# Side chains at the interface between a nanobody and a NUDIX protein

The starting design is a nanobody that rests its three CDR loops and part of its framework against a NUDIX domain-containing protein from Paracoccus, mainly on a helix and the loop after it.

Target sequence: MQPSNGECRGRGRQPSQLTSRSSGLTCLRDDYDSIPFPAHWDLPGGGAEPDENPVECALRELHEEFGLRLTTDRLSGRVYPSVTPPGFDSWLFSGRITEAEIAAIRFGDEGQEWQMMPIALFVAHPRAVPHFRSRVAQVLGL

Starting nanobody: QVQLQESGGGLVQAGGSLRLSCAASGSNIESYPAGWYRQAPGKQREFVAISLGSDSDYAGSVKGRFTISRDNAKNTVYLQMNSLEPEDTAVYYCNVKEGPVEYWGQGTQVTVSA

The two are predicted to dock like this:
Amino acid sequence: MQPSNGECRGRGRQPSQLTSRSSGLTCLRDDYDSIPFPAHWDLPGGGAEPDENPVECALRELHEEFGLRLTTDRLSGRVYPSVTPPGFDSWLFSGRITEAEIAAIRFGDEGQEWQMMPIALFVAHPRAVPHFRSRVAQVLGL
Amino acid sequence: QVQLQESGGGLVQAGGSLRLSCAASGSNIESYPAGWYRQAPGKQREFVAISLGSDSDYAGSVKGRFTISRDNAKNTVYLQMNSLEPEDTAVYYCNVKEGPVEYWGQGTQVTVSA
Repeated sequence: MQPSNGECRGRGRQPSQLTSRSSGLTCLRDDYDSIPFPAHWDLPGGGAEPDENPVECALRELHEEFGLRLTTDRLSGRVYPSVTPPGFDSWLFSGRITEAEIAAIRFGDEGQEWQMMPIALFVAHPRAVPHFRSRVAQVLGL
Repeated sequence: QVQLQESGGGLVQAGGSLRLSCAASGSNIESYPAGWYRQAPGKQREFVAISLGSDSDYAGSVKGRFTISRDNAKNTVYLQMNSLEPEDTAVYYCNVKEGPVEYWGQGTQVTVSA
């Protein structure tokens, strides 16, 4: 198979909703005017690299941004239309993490900070990425 | 139904402090996200603070100066505002979110003079 125009094809964001009890892992986006949703609470994730399927992307981003080493059996996925950029798929992965894994987090250089935010707070938060608020609420039947 | 009543607004000099109260009636709000918003004349209503349990978050412009808190026995949410600036002048509104349903108070005026 020869790629002809596939540089960013199929590359929406692949967010992960990792939960412990009633809280989920979130990060505060950098406050740059040049990015979408600056200074909003976001889910971990990013765009796929070449030859990377969505779950591989989610696991790589979790490792790079938080130092988490999870396996595919920890995650289940649901597909949505990508918002930034439109025209691609965006997989929302869900899974649980342990207190030991949370305690071992090493936050990377991307973003301002992280926290385990109560899910009810995230879906109600006016400074959280709006389409992720909706999708988290939908998945949890909120 | 939840009814919200704000109080504690007023006129204060720059550098001063005020404490706003939002008393809820009709239902207990302990388990619901509650927050404060404000609207200056001619501007859109903007986020100030939000709280659920022991968790809270703030708009960047008020972080370090304002503190949201609750007294669940009184079914009341507070906003402690310190180091007030003229730019904080606005009508302050209490908000409570019960899932998709939002409740708003009528607002209390805060005026900060130079």

Numbering runs sequentially along each chain and follows no antibody scheme. The binder's Pro33, Ile50, Leu52 and Lys97 cover the target helix at Ala120, Leu121 and Ala124, while its framework residues Tyr37 and Phe47 meet the target loop from His125 to Arg127. Binder Asp57 hydrogen-bonds to target Trp41 and His125. All structures here are computed, and every verdict on binding is a prediction drawn from them, with nothing measured.

## Histidine in place of Lys97

In CDR3, Lys97 lies against target Ala124. How does histidine fare there?

Predicted affinity rises, and this variant becomes the working design. His97 keeps the contact, and binder Pro33 gains one with target Ala120. A compact, mostly neutral ring may suit this nonpolar spot better than a long, charged chain.

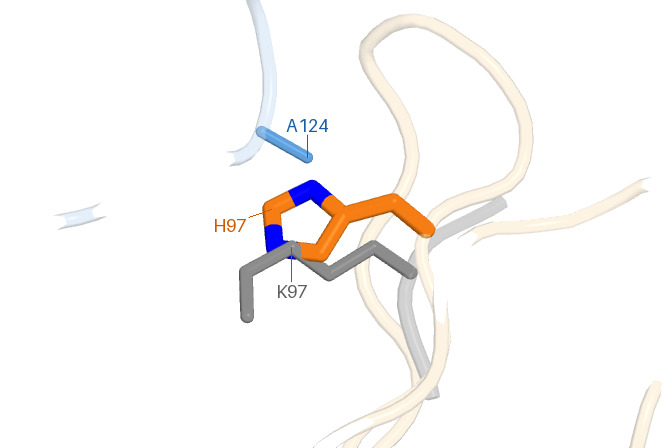
Histidine in place of Lys97 beside target Ala124, with the old side chain gray, the new one orange and the target blue. These views use one predicted model apiece and draw its polar contacts as dashes; only those that persist from model to model count as bonds in the text.

## Arginine in place of both Ser51 and His97

Ser51 only grazes target Leu121, and His97 meets target Ala124. What do arginines do here?

The pair is predicted to be damaging and is dropped. Both contacts persist, but Arg97 sits near target Arg133. Charge repulsion is a plausible cause, though neither substitution is tested alone.

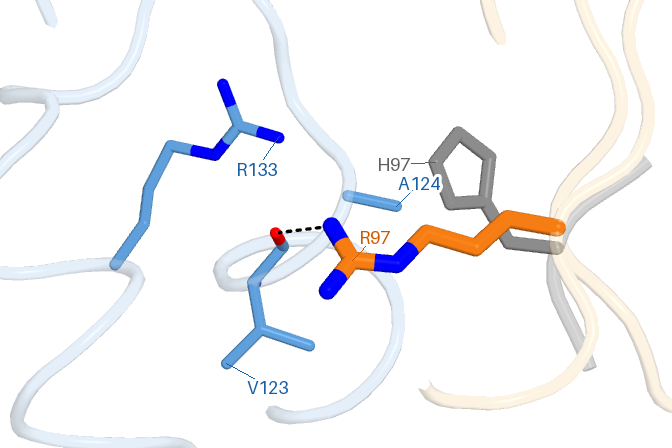
Arginine in place of His97, with target Val123, Ala124 and Arg133.

## Valine in place of Pro33, tryptophan in place of Gly99

Pro33 in CDR1 touches target Ala120, Leu121 and Ala124, whereas Gly99 in CDR3 has no steady partner. What follows when both change?

Predicted affinity rises, and both substitutions join the working design. Val33 keeps the same neighbors, while Trp99 reaches target Val123, Ser134, Ala137 and Leu142. Covering this largely nonpolar patch probably helps, although valine may also contribute.

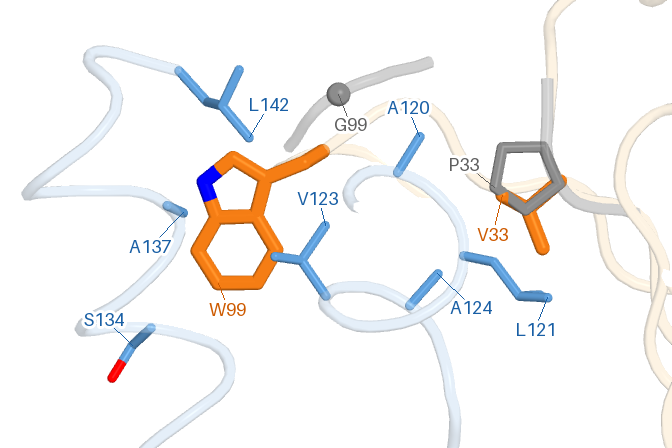
Valine in place of Pro33 and tryptophan in place of Gly99, with target residues including Ala120, Val123, Ala124 and Leu142.

## Threonine in place of Val33, leucine in place of Asp57

Val33 sits on the target helix, and Asp57 in CDR2 bonds to target Trp41 and His125. Can the first turn polar and the second nonpolar?

Predicted affinity falls sharply, and the model cannot place this variant reliably. Leucine's side chain cannot form aspartate's hydrogen bonds, which may be part of the reason.

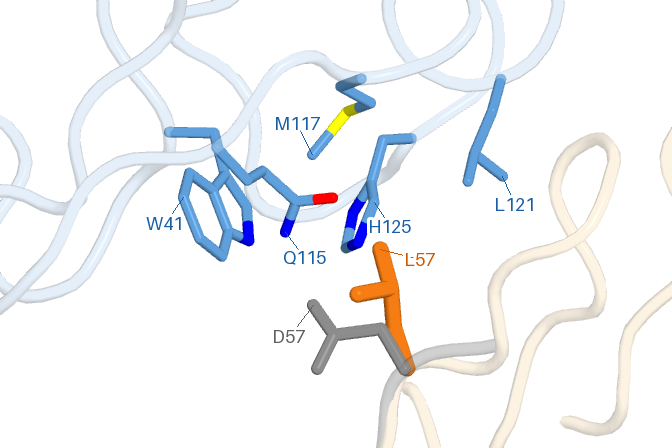
Leucine in place of Asp57, overlaid on the earlier pose near target Trp41 and His125.

## Proline in place of Leu52

Leu52 in CDR2 leans on target Ala120 and Leu121. How does proline compare?

It is predicted to be severely damaging, and no dependable pose emerges. Proline shortens the side chain's reach and constrains the backbone, so it may distort the loop.

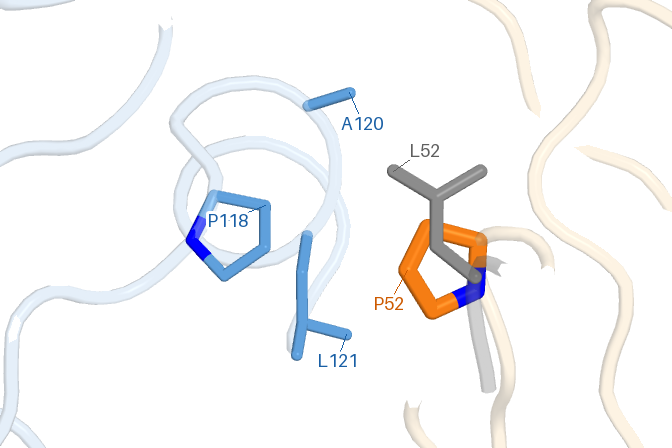
Proline in place of Leu52, with target Pro118, Ala120 and Leu121.

## Threonine in place of Val33

Val33 contacts target Ala120, Leu121 and Ala124. What does the similarly shaped threonine do alone?

Predicted affinity falls, so valine stays. Thr33 hydrogen-bonds to the backbone of target Ala120 but retains packing only with Ala124. The new bond apparently fails to repay the lost nonpolar contact.

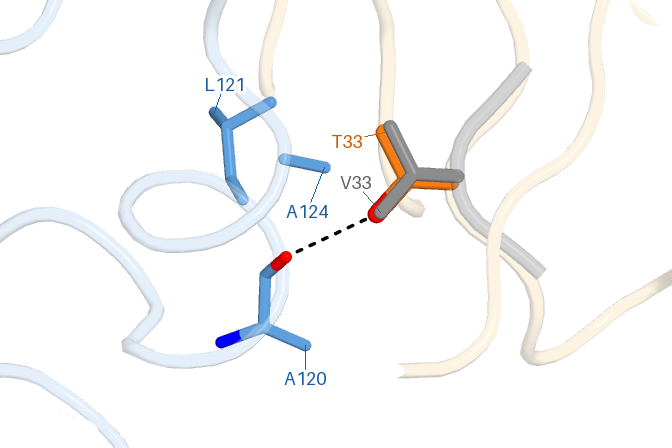
Threonine in place of Val33, with target Ala120, Leu121 and Ala124.

## Glutamate in place of Asp57

Asp57 hydrogen-bonds to target Trp41 and His125. What if the same charge sits on a longer chain?

The fall in predicted affinity is large. Glu57 still touches target His125, but the hydrogen bonds vanish, as does binder Phe47's contact with that histidine. The site seems to need aspartate's exact reach.

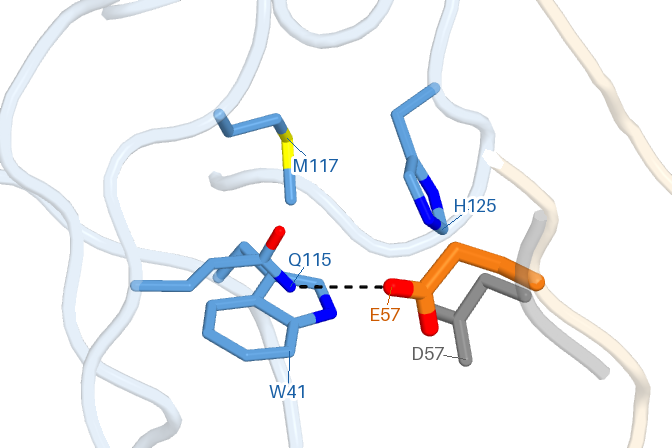
Glutamate in place of Asp57, with target Trp41, Gln115, Met117 and His125.

## Proline in place of Val33, glutamate in place of Asp57

Val33 covers the target helix, and Asp57 holds target Trp41 and His125. What happens when the original proline accompanies glutamate?

This combination is predicted to be very damaging. Its placement is uncertain, but glutamate's effect alone could account for the loss.

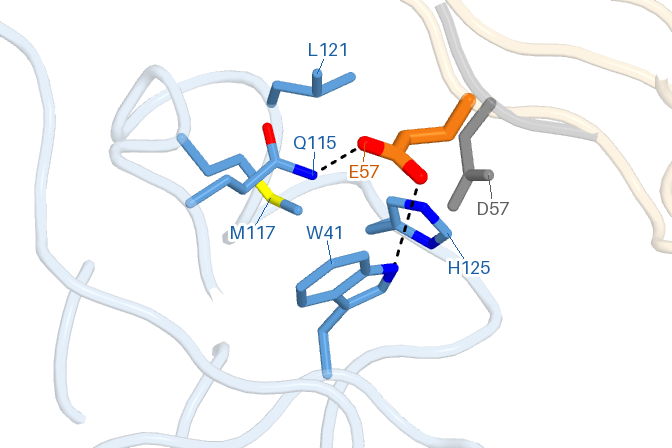
Glutamate in place of Asp57, with target Trp41, Leu121 and His125.

## Isoleucine in place of Asp57, phenylalanine in place of His97

Asp57 bonds to target Trp41 and His125, while His97 rests on target Ala124. How do hydrophobic replacements fare?

Predicted affinity falls steeply, leaving no trustworthy pose to inspect. Losing aspartate's bonds is a likely cause, and phenylalanine's own effect is unknown.

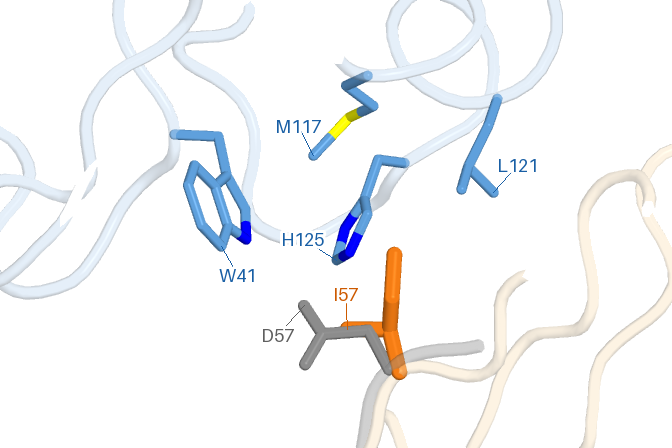
Isoleucine in place of Asp57, overlaid on the earlier pose near target Trp41 and His125.

## Leucine in place of Ile50

Ile50 in CDR2 fits against target Leu121 and His125. Does moving its branch point matter?

The substitution is predicted to be damaging, so isoleucine remains. Leu50 keeps those neighbors and adds target Pro126, so the contacts do not explain the loss.

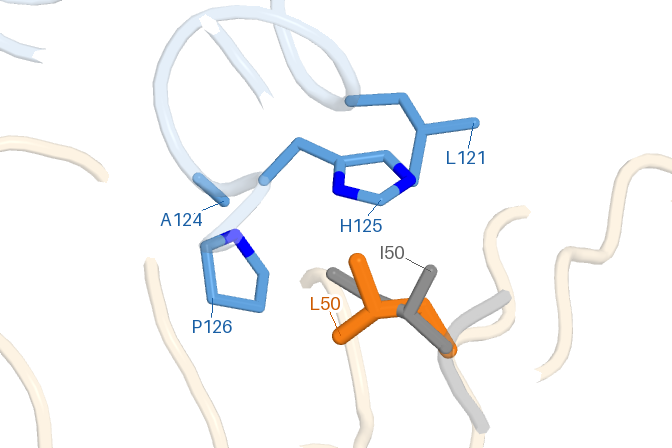
Leucine in place of Ile50, with target Leu121, His125 and Pro126.

## Glutamate in place of Asp55, methionine in place of Asp57

Asp55 touches target Pro118, and Asp57 bonds to target Trp41 and His125. What comes of lengthening both?

Predicted affinity falls far below that of the working design, and the variant finds no convincing position. Methionine probably cannot replace aspartate's bonds, though glutamate may share the blame.

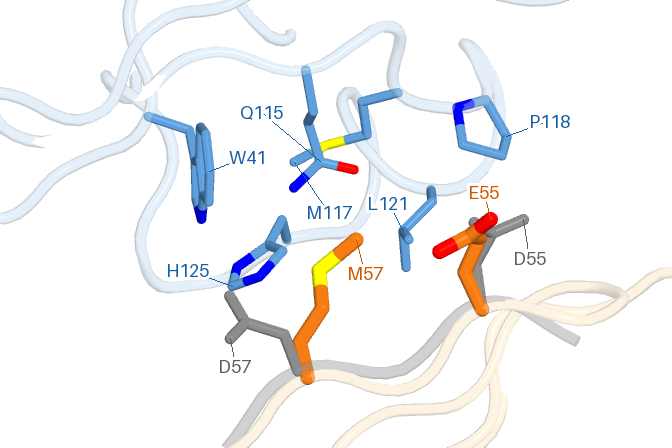
Glutamate in place of Asp55 and methionine in place of Asp57, overlaid on the earlier pose near target Trp41, Pro118 and His125.

## Valine in place of both Asp55 and Pro100

Asp55 in CDR2 lies on target Pro118, while Pro100 in CDR3 makes no lasting contact. What does valine at each site bring?

The pair is predicted to be advantageous and enters the working design. Val55 meets target Pro118 and Leu121, while Val100 just brushes target Val123, Ala137 and Leu142. Binder Trp99 trades target Val123 and Ala137 for Ile119, Ala120 and Leu140, and binder Leu52 leaves target Ala120. Either a better nonpolar match at position 55 or the resettled tryptophan could explain the gain.

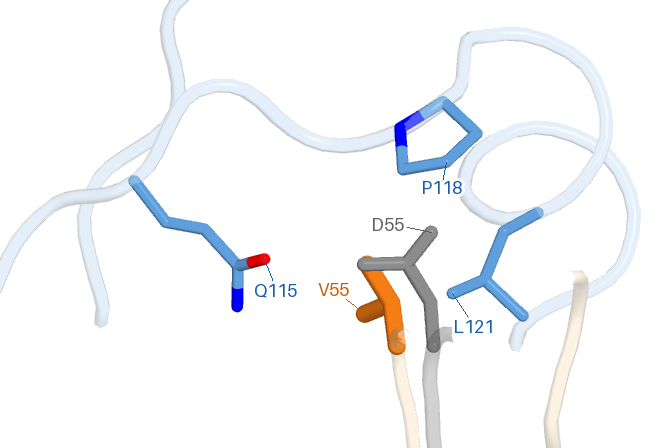
Valine in place of Asp55, with target Gln115, Pro118 and Leu121.

## Aspartate in place of Ser31, asparagine in place of Glu98

Neither Ser31 in CDR1 nor Glu98 in CDR3 steadily touches the target. Does replacing them register?

Predicted affinity falls sharply. The new residues also lack steady partners, but binder Trp99 loses target Leu140, hinting at an indirect effect on CDR3.

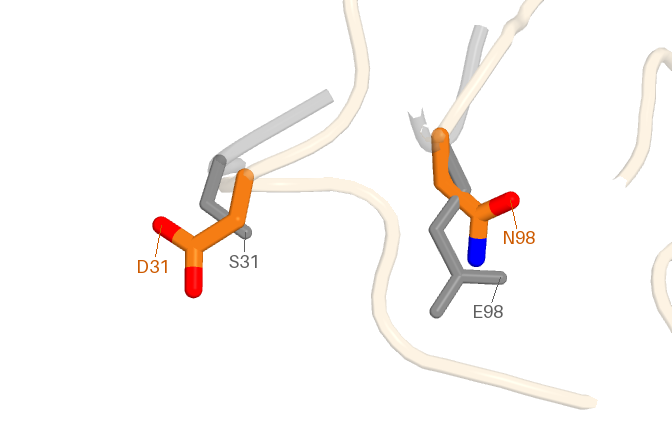
Aspartate in place of Ser31 and asparagine in place of Glu98, with no target residue close enough to draw.

## Tyrosine in place of Gly53, asparagine in place of Glu98

Gly53 in CDR2, like Glu98, has no regular target contact. How does this pairing fare?

It is predicted to be highly damaging. Without a reliable pose, there are no contacts to show which substitution is responsible.

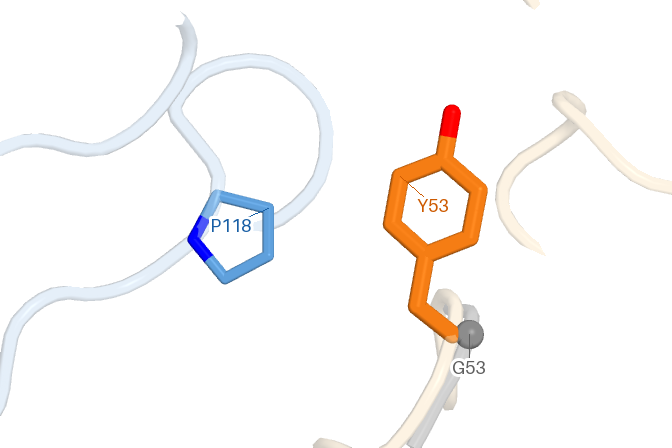
Tyrosine in place of Gly53, near target Pro118.

## Valine in place of His97, asparagine in place of Glu98

His97 touches target Ala124, while Glu98 has no steady partner. What happens when these neighbors change together?

The pair is predicted to be tolerated, with no clear gain, so the working design stands. Val97 keeps target Ala124, and binder Leu52 regains target Ala120. A compact nonpolar residue seems acceptable at position 97, at least beside asparagine.

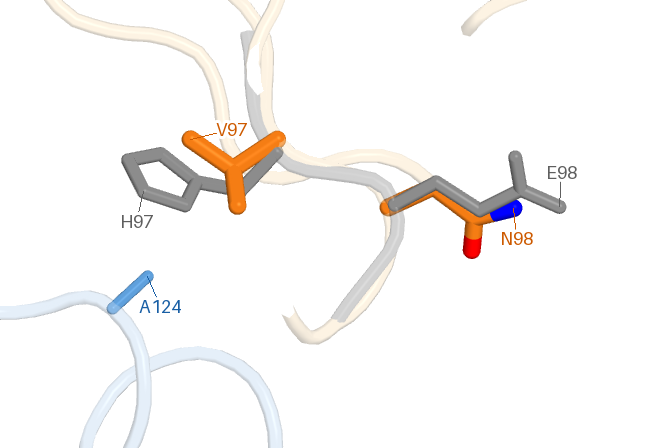
Valine in place of His97 and asparagine in place of Glu98, with target Ala124.

## Tyrosine in place of Gly53

Gly53 makes no stable contact with the target. What does tyrosine do by itself?

Predicted affinity holds about level, and glycine is retained. Tyr53 merely skims target Pro118, probably burying too little to matter, while binder Trp99 regains target Val123.

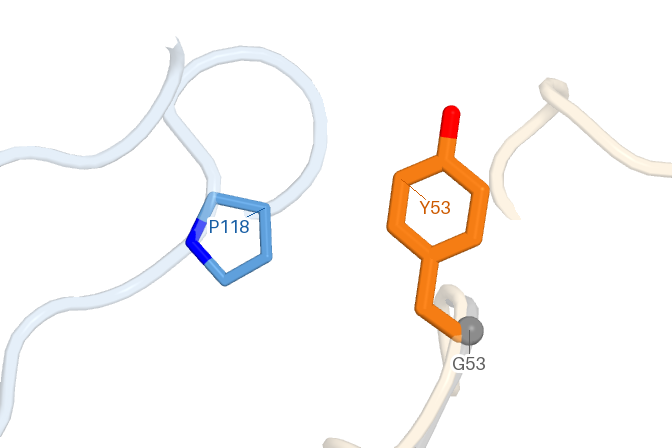
Tyrosine in place of Gly53, beside target Pro118.

## Serine in place of Asp57, tryptophan in place of Ala59

Asp57 bonds to target Trp41 and His125, and Ala59 lacks a steady contact. How does a small polar residue fare with a large ring nearby?

Predicted affinity falls heavily, and the binding position is unresolved. Serine may be too short to reproduce the bonds, and tryptophan may add crowding.

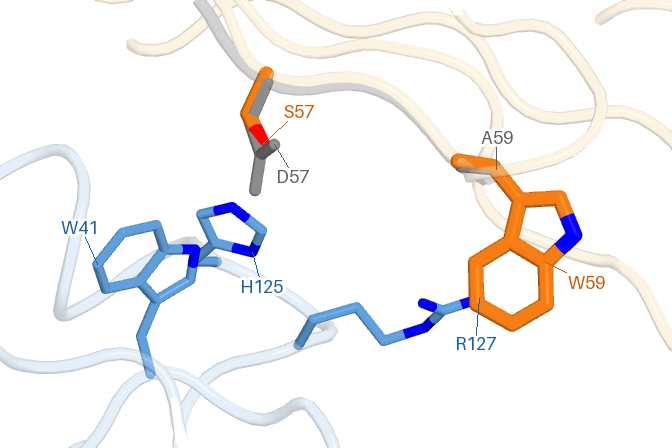
Serine in place of Asp57 and tryptophan in place of Ala59, overlaid on the earlier pose near target Trp41, His125 and Arg127.

## Asparagine in place of Glu98

Glu98 has no steady target contact but adjoins binder Trp99. What does asparagine do alone?

It is predicted to be strongly damaging. Asn98 gains no steady partner, and although binder Leu52 recovers target Ala120, Trp99 loses target Ile119 and Leu140. Position 98 may help orient the tryptophan in a way that depends on its neighbors, since asparagine is predicted to be tolerated alongside Val97.

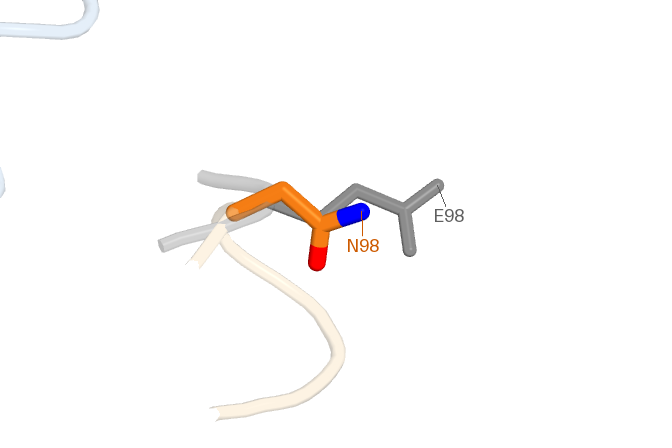
Asparagine in place of Glu98, with no target residue near enough to show.

## The final design and what the target favors

The best design overall carries Val33, Val55, His97, Trp99 and Val100. Its predicted affinity is far above that of the start, and its modeled interface is moderately confident.

Final nanobody: QVQLQESGGGLVQAGGSLRLSCAASGSNIESYVAGWYRQAPGKQREFVAISLGSVSDYAGSVKGRFTISRDNAKNTVYLQMNSLEPEDTAVYYCNVHEWVVEYWGQGTQVTVSA

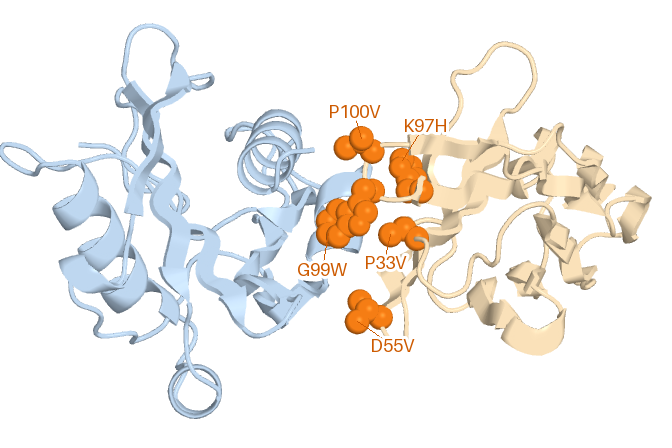
The whole final complex, with the target pale blue, the binder pale orange and the substituted side chains as orange spheres.

The predictions favor a largely nonpolar binder surface with a precise polar anchor. That anchor is Asp57, bonded to target Trp41 and His125. Every variant lacking it is predicted to bind far more weakly, even with glutamate.

Over the target's Pro118 and adjoining helix, the favored binder residues are Val33, Ile50, Leu52 and Val55, with a compact residue such as histidine at 97. Framework Tyr37 and Phe47 cover the following target loop, and the large ring of Trp99 reaches target Ile119, Ala120, Leu140 and Leu142. The gains from Val33 with Trp99, and from Val55 with Val100, are seen only in pairs.

The predictions argue against threonine at binder position 33, leucine at 50, proline at 52 and, less certainly, arginine at 97 near target Arg133. They also favor keeping binder Glu98 beside His97, although it makes no steady contact of its own.